The surface this binder covers is mostly helical and rich in aromatic and aliphatic side chains, with a few arginines among them. It belongs to a Nif11-like leader peptide family natural product precursor from Archangium, and the binder is a 122-residue nanobody. All the structures here are modelled, so every effect on binding is a prediction and not a measurement.

The target sequence: MPREAFERFRALVLGEPELQGQLRDVRDPAAFLELVVRLGGERGCHFTSEEVRAVWQEARHAWYERWP

The starting nanobody: QVQLVESGGGLVQAGGSLRLSCAASGSISNFLSVGWYRQAPGKQRELVAVINGRGRTNYADSVEGRSTISSDNAKNTVYLQLSSLKPEDTAVYYCNAKRPTLLFPDRIEDYWGQGTQVTVSS

Backbone model:
């Protein structure tokens, strides 16, 4: 599942301060997606930018369901 | 980074109206919400009005019935129309945008403008 690979990558990022720094400095969302997909693939976490956008959309939907 | 630029503040007489604008440097359709807060001297910053990305709105009791928040996604701009202004509405008005963190989308980032002064004279 694409969410599982992305979640594995996020867990790796939490343990790697240099990786956190690389991702923090990227301000353009399209460039961020390209970087995250590449860095994920280097670590065996294979996902596409479309799959990451789907995760973003799911989080957005959940937020709107909680909207007061 | 998202940049927010407020405009439309100024000096107005009690009973008057103003329209504040918040222009975003990126697409506002990607935000969870865009809203307006205000801070009067010696007081804490308080919510005025907020609109979410699906068009739902929420208003503070102090301005309900006297304010309208709206968005123009084509212009990446959110408006706050204030009417029947009172001296108590005098404050710096700040635009806020909420957006999920790109890597951890269950976390929310806040972006703030520099503020625009609204002064209501009696």
């Amino acid at each position: 599942m694409p969410r599982e690979a992305f979640e594995r990558f996020r867990a790796l990022v939490l343990g790697e301060p240099e990786l956190q720094g690389q991702l923090r400095d990227v301000r353009d969302p399209a460039a961020f997606l390209e970087l995250v997909v590449r860095l994920g693939g280097e670590r065996g976490c294979h996902f596409t930018s479309e799959e990451v956008r789907a995760v973003w959309q799911e989080a957005r939907h959940a937020w709107y369901e909680r909207w007061p | 980074q998202v940049q927010l630029v407020e405009s439309g503040g100024g000096l107005v007489q009690a009973g008057g109206s103003l329209r504040l604008s918040c222009a975003a440097s990126g697409s506002i359709s990607n935000f969870l919400s865009v809203g307006w807060y205000r801070q009067a001297p010696g007081k804490q910053r308080e919510l005025v009005a907020v609109i979410n990305g699906r068009g739902r709105t929420n208003y503070a009791d102090s301005v309900e019935g006297r304010s309208t928040i709206s968005s123009d996604n084509a212009k990446n701009t959110v408006y706050l129309q204030l009417s029947s202004l009172k001296p108590e509405d005098t404050a710096v008005y700040y635009c806020n945008a909420k957006r999920p963190t790109l890597l951890f989308p269950d976390r929310i980032e806040d972006y703030w403008g520099q503020g625009t002064q609204v002064t209501v004279s009696s």

Numbering runs sequentially along each chain, without an antibody scheme. Of the nanobody's binding loops, CDR1 starts against target Arg60, Trp63 and Tyr64, and CDR2 against Tyr64 and Trp67. CDR3 covers a patch that includes target Phe6, Arg10, Phe32 and Trp56. Each mutant adds changes to the running best nanobody, initially the starting design.

The first mutant is S29H+N30Q+L32P. Ser29 has no steady partner and Asn30 grazes target Arg60, while Leu32 rests on Arg60 and Trp63 and makes a backbone hydrogen bond to Tyr64. Predicted affinity falls. No reliable pose emerges, though proline may distort the backbone that holds Tyr64.

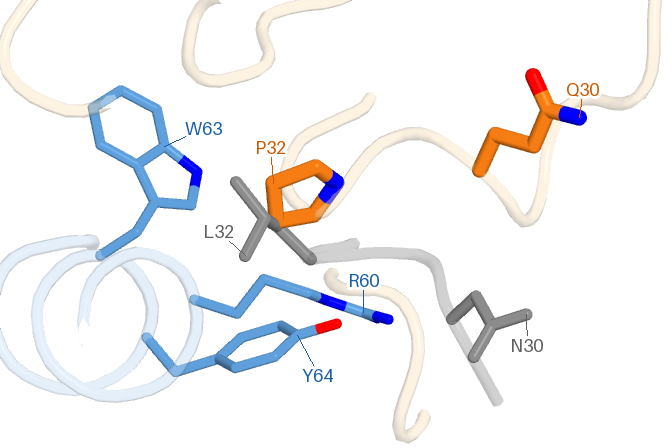
L32P and N30Q near target Arg60, Trp63 and Tyr64, with old side chains gray, new ones orange and target residues blue. Throughout, dashed lines are the polar contacts of just the one model drawn; the description keeps to bonds found in a majority of the models.

L32P+F104Y pairs that proline with a change at Phe104, which lies against target Arg10 and Leu14. The modelled interaction gets weaker, and the pose is again uncertain. Proline is the shared suspect, so this says little about tyrosine.

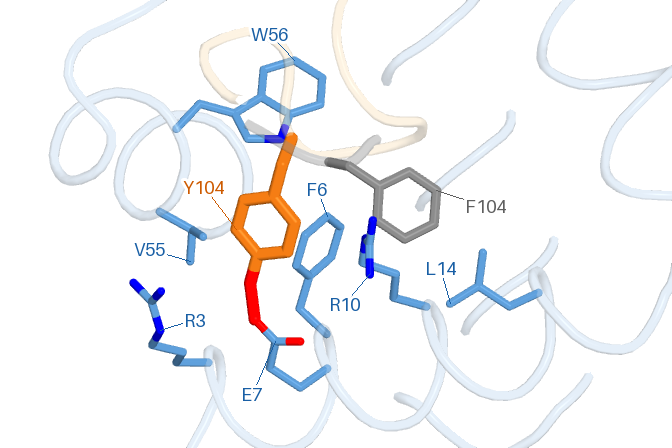
F104Y among target residues including Phe6, Arg10 and Leu14.

S33L+L102F+F104W enlarges Phe104 along with Ser33, which touches target Trp67, and Leu102, which meets target Phe32 and Trp56. Predicted affinity drops. With no dependable structure, crowding is only a guess at the cause.

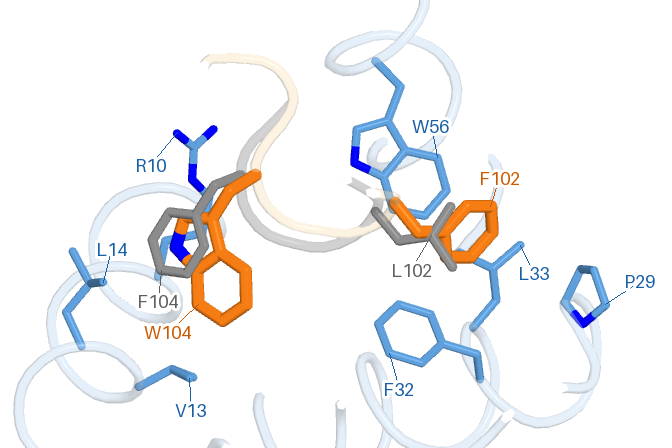
L102F and F104W with target Arg10, Leu14, Phe32 and Trp56.

In R99G+P105L, Arg99 has no regular contact to lose, while Pro105 sits on target Val55, Trp56 and Ala59. The result is a weaker modelled interaction and no clear pose. Adding a glycine and removing a proline could both loosen CDR3.

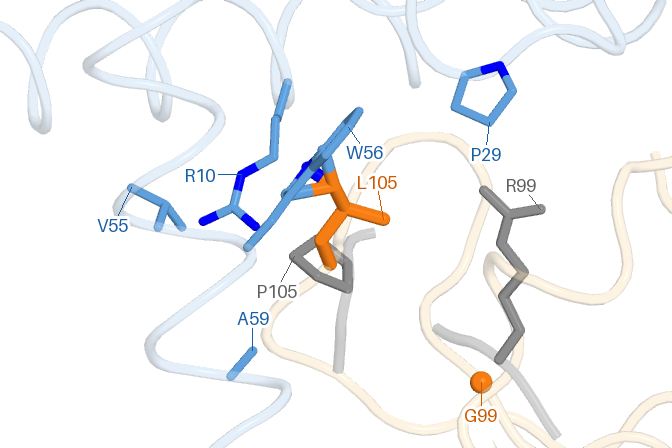
P105L and R99G with target Pro29, Val55, Trp56 and Ala59.

N52T+N58K changes CDR2, where Asn52 lies against target Tyr64 and Trp67 and Asn58 just brushes Trp67. Predicted affinity rises sharply, making this the running best. Thr52 keeps its partners and adds target Trp63, while Lys58 settles against Trp67. Elsewhere, binder Ser33 leaves Trp67, binder Leu102 reaches target Arg27, and binder Arg99 hydrogen bonds to the Arg27 backbone. Threonine's methyl group and lysine's long carbon chain probably suit aromatic rings better than short amides do, though their contributions cannot be separated.

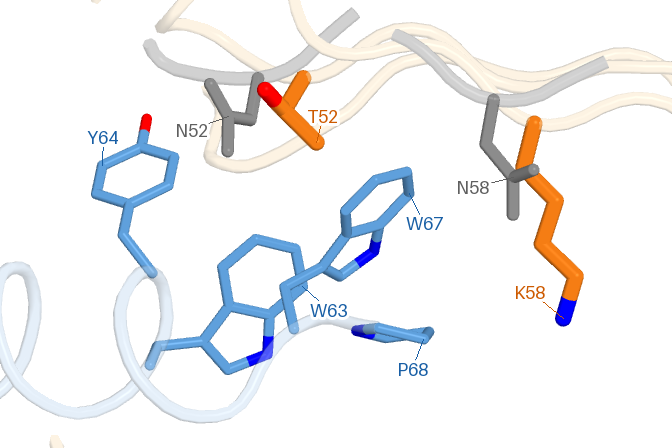
N52T and N58K beside target Trp63, Tyr64 and Trp67.

On that background comes L32F+G53V. Leu32 now lies against target Arg60, Trp63 and Tyr64, and Gly53 skims Tyr64. The modelled interaction gets much weaker. No trustworthy pose remains, perhaps because both changes add bulk around the same tyrosine.

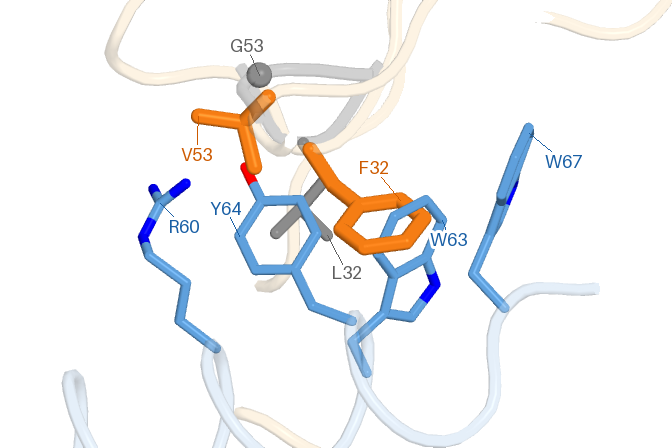
L32F and G53V laid onto the earlier design's pose, near target Arg60, Trp63 and Tyr64.

L32G+F104W removes the Leu32 side chain and enlarges the ring facing target Arg10 and Leu14. Predicted affinity falls steeply, and the binder cannot be placed reliably. Lost CDR1 packing, an oversized tryptophan or both could be responsible.

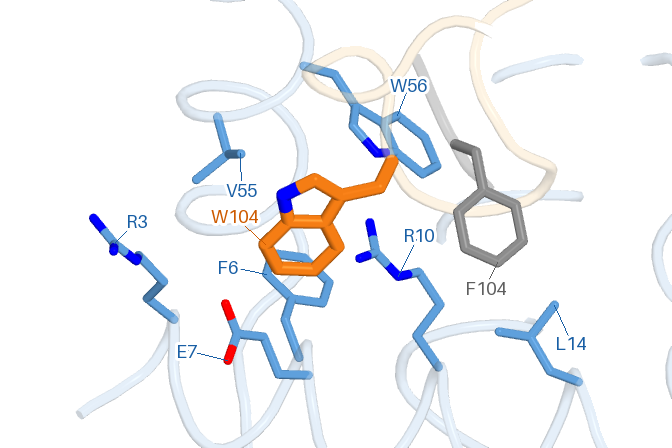
F104W with target Phe6, Arg10 and Leu14.

L32I+P105M swaps Leu32 for its isomer and replaces the proline resting on target Trp56 and Ala59. A far weaker modelled interaction follows, with an unresolved pose. Both new residues are hydrophobic, which suggests that shape or backbone preference matters at one site or both.

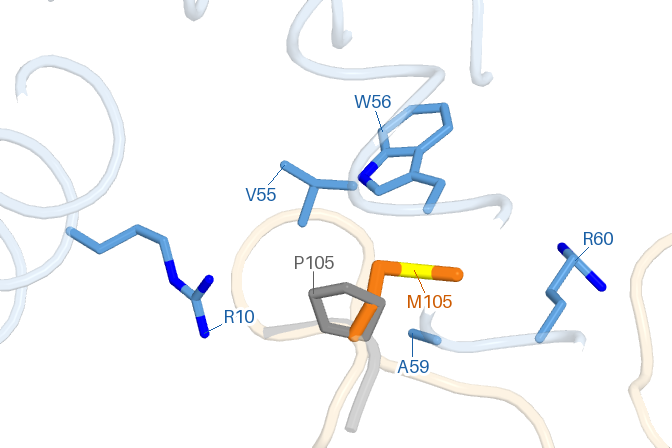
P105M beside target Val55, Trp56 and Ala59.

In S29D+V50M, Ser29 starts at the fringe of target Arg60 and Val50 against Trp67. Predicted affinity goes down. Asp29 forms no salt bridge with Arg60, and Met50 simply keeps Trp67. Binder Arg99 loses its hydrogen bond and sits close to the positive charge of target Arg27, so the cost may be indirect.

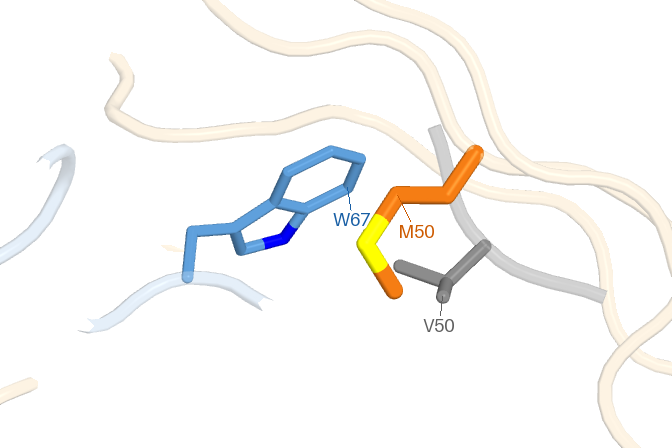
V50M next to target Trp67.

G53P+P100F+P105S changes Gly53 and Pro100, which lightly touch target Tyr64 and Arg60 respectively, plus Pro105 on Trp56 and Ala59. The modelled interaction weakens greatly. Phe100 gains target Ala59, Arg60 and Trp63, but Ser105 keeps only Trp56. Binder Thr52 also loses Trp63, Arg54 loses Tyr64, and Arg99 loses its bond to Arg27. Rearranging prolines may reshape the loops at a cost the new ring cannot repay.

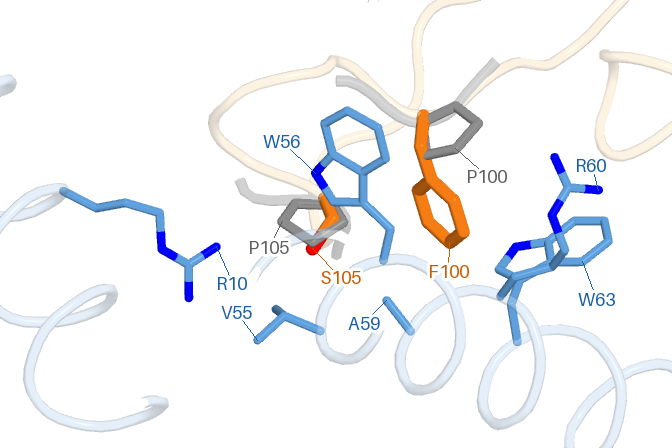
P105S and P100F with target Trp56, Ala59, Arg60 and Trp63.

G53S+R54G alters neighbors at target Tyr64, which Gly53 grazes and Arg54 leans on. Here predicted affinity falls. Ser53 makes a hydrogen bond to Tyr64, but Gly54 has no lasting contact. Losing the side chain at 54, or loosening the turn, plausibly outweighs the new bond.

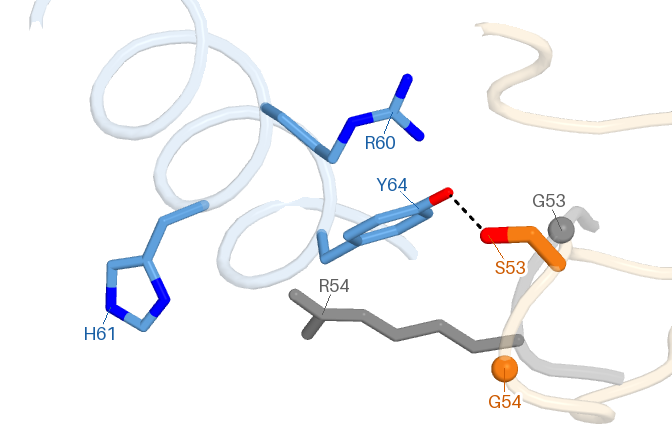
G53S and R54G near target Arg60, His61 and Tyr64.

G53I+P100L+P105V returns to the glycine near target Tyr64, the proline near Arg60 and the proline on Trp56 and Ala59. The modelled interaction comes out weaker. Ile53 still hardly meets Tyr64, although Leu100 engages target Ala59 and Arg60 and Val105 adds Val55. Binder Asn30 and Leu103 lose backbone hydrogen bonds to target Arg60 and Arg10, and Leu102 leaves Arg27. Local packing seems to come at the expense of the wider fit.

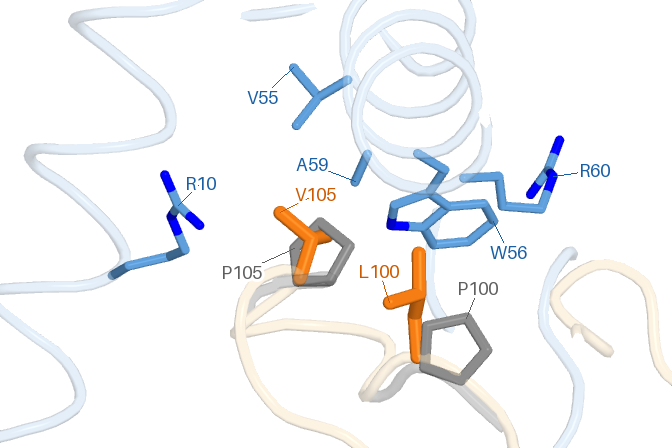
P105V and P100L with target Val55, Trp56, Ala59 and Arg60.

R54I+F104Y replaces the arginine on target Tyr64 and the phenylalanine on Arg10 and Leu14. Predicted affinity rises, and both changes join the running best. Ile54 stays against Tyr64. Tyr104 gives up Leu14 but keeps Arg10 and hydrogen bonds to its backbone. That bond, a nonpolar partner for Tyr64, or both may explain the gain. The earlier loss with L32P+F104Y now looks more like the proline's doing.

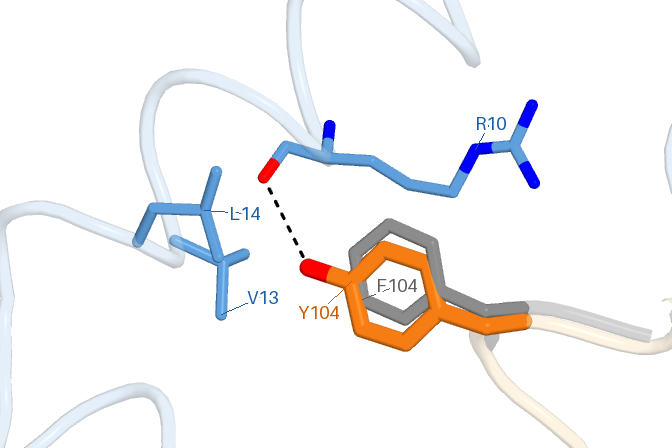
F104Y beside target Arg10, Val13 and Leu14.

Next is T52L+L103N. Thr52 currently touches target Tyr64 and Trp67, while Leu103 nestles among Phe6, Arg10, Val13, Leu23 and Phe32, with a backbone hydrogen bond to Arg10. Predicted affinity plunges, leaving no credible pose. A polar amide is probably a poor match for that oily pocket, though Leu52 may contribute.

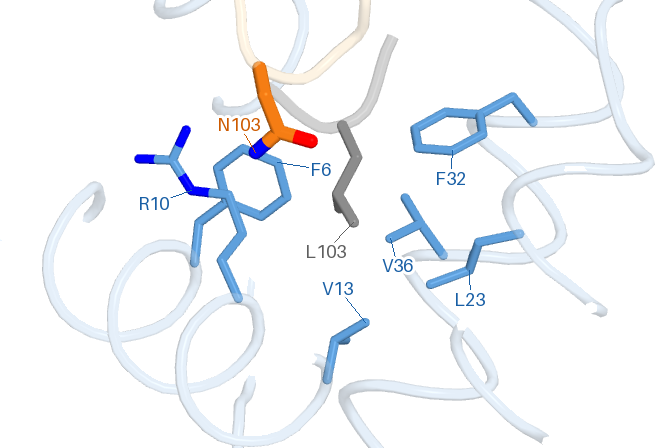
L103N laid onto the earlier design's pose, among target Phe6, Val13, Leu23 and Phe32.

L32W+K58G changes the leucine on target Arg60, Trp63 and Tyr64 and the lysine on Trp67. The modelled interaction becomes much weaker. Trp32 keeps its partners and adds target Ala59, and binder Ser33 and Leu103 pick up Trp63 and Phe9. However, Gly58 loses Trp67, binder Asn30 and Phe31 lose backbone bonds to Arg60, and Arg99 releases Arg27. The large ring may displace CDR1 just as CDR2 loses part of its grip.

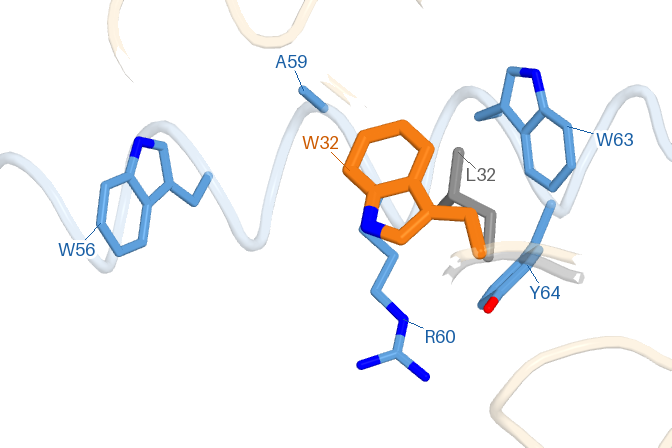
L32W with target Ala59, Arg60, Trp63 and Tyr64.

In F31D+R99Q, both old residues make hydrogen bonds: Phe31 through its backbone to target Arg60, and Arg99 to the backbone of target Arg27. There is a large fall in predicted affinity. The pose is too uncertain for contacts to explain it, although Phe31's ring might help support CDR1.

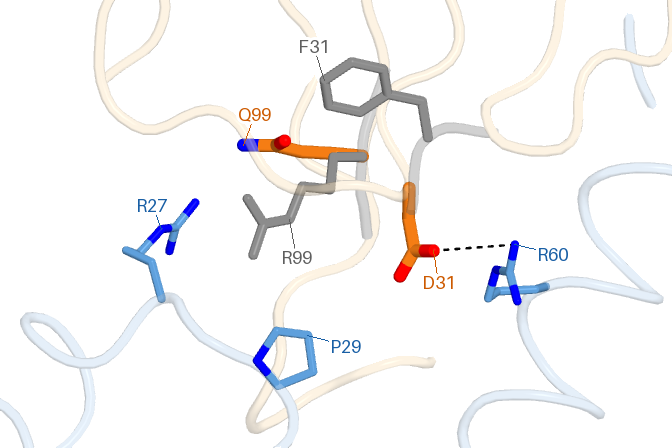
F31D and R99Q with target Arg27, Pro29 and Arg60.

L32I+L103Q changes the leucine by target Trp63 and the leucine in the pocket around Phe6 and Phe32. The modelled interaction is far weaker, with no settled pose. This fits a pocket that disfavors polar groups, but Ile32 also appeared in an earlier large loss.

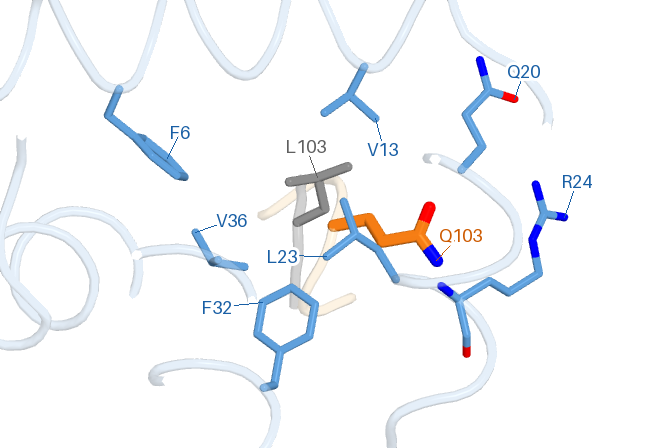
L103Q among target Phe6, Val13, Leu23 and Phe32.

S29G+L32F+K58A alters Ser29 at the edge of target Arg60, Leu32 on Arg60, Trp63 and Tyr64, and Lys58 on Trp67. Predicted affinity falls a long way. Gly29 has no steady partner, Phe32 loses Tyr64, and Ala58 scarcely reaches Trp67. Binder Leu103 and Tyr104 gain target Phe9 and Leu14, but hydrogen bonds from binder Arg56, Arg99 and Leu103 disappear. A poorer hold on Tyr64 and Trp67 may shift the whole nanobody.

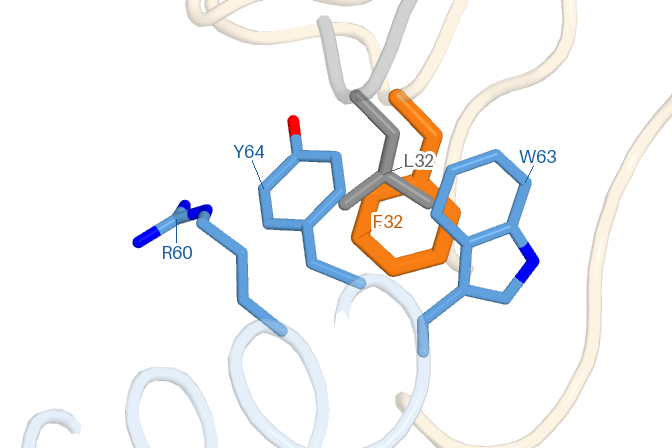
L32F beside target Arg60, Trp63 and Tyr64.

G53S+R99M+R107I replaces the glycine skimming target Tyr64, the arginine bonded to the Arg27 backbone, and an arginine with no consistent contact. The modelled interaction gets stronger, and this becomes the running best. Ser53 hydrogen bonds to Tyr64, this time with a side chain present at 54, while binder Thr52 slips off that tyrosine. Neither Met99 nor Ile107 holds the target, so the Arg99 bond appears dispensable. The serine's bond may help, as may less positive charge near the target's arginines, but no change is isolated.

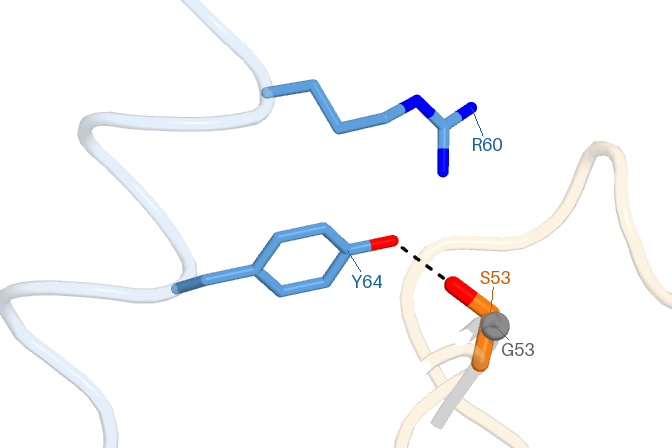
G53S near target Arg60 and Tyr64.

The best design overall is N52T+G53S+R54I+N58K+R99M+F104Y+R107I, with predicted affinity far above that of the start.

Its sequence: QVQLVESGGGLVQAGGSLRLSCAASGSISNFLSVGWYRQAPGKQRELVAVITSIGRTKYADSVEGRSTISSDNAKNTVYLQLSSLKPEDTAVYYCNAKMPTLLYPDIIEDYWGQGTQVTVSS

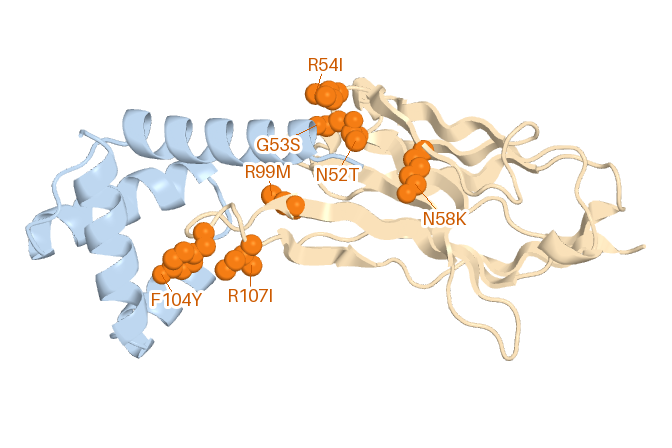
The whole final complex, with the target pale blue, the binder pale orange and side chains that differ from the start as orange spheres.

The predictions favor a binder that holds both the target's hydrophobic pocket and its aromatic stretch. In CDR3, that means Leu103 among target Phe6, Val13, Leu23 and Phe32, Leu102 on Phe32 and Trp56, and a rigid Pro105 over Val55, Trp56 and Ala59. Binder Tyr104 offers target Arg10 both a ring and a hydrogen bond.

Along target Trp63, Tyr64 and Trp67, they favor a compact Thr52, a small hydrogen-bonding Ser53 and a nonpolar Ile54, with binder Val50, Arg56 and the long chain of Lys58 gathered on Trp67. In CDR1 they favor keeping Leu32, along with the backbone bonds from Asn30 and Phe31 to target Arg60. Binder positions 99 and 107 can do without a positive charge.

Because changes always came in groups, the things to avoid are patterns and not isolated effects. Predicted affinity falls in every mutant that replaces Leu32 or Pro105, puts an amide at 103 or tryptophan at 104, or cuts position 54 or 58 down to a stub. Larger side chains often gain a contact while hydrogen bonds vanish elsewhere, so the predictions favor changes that leave the rest of the interface seated.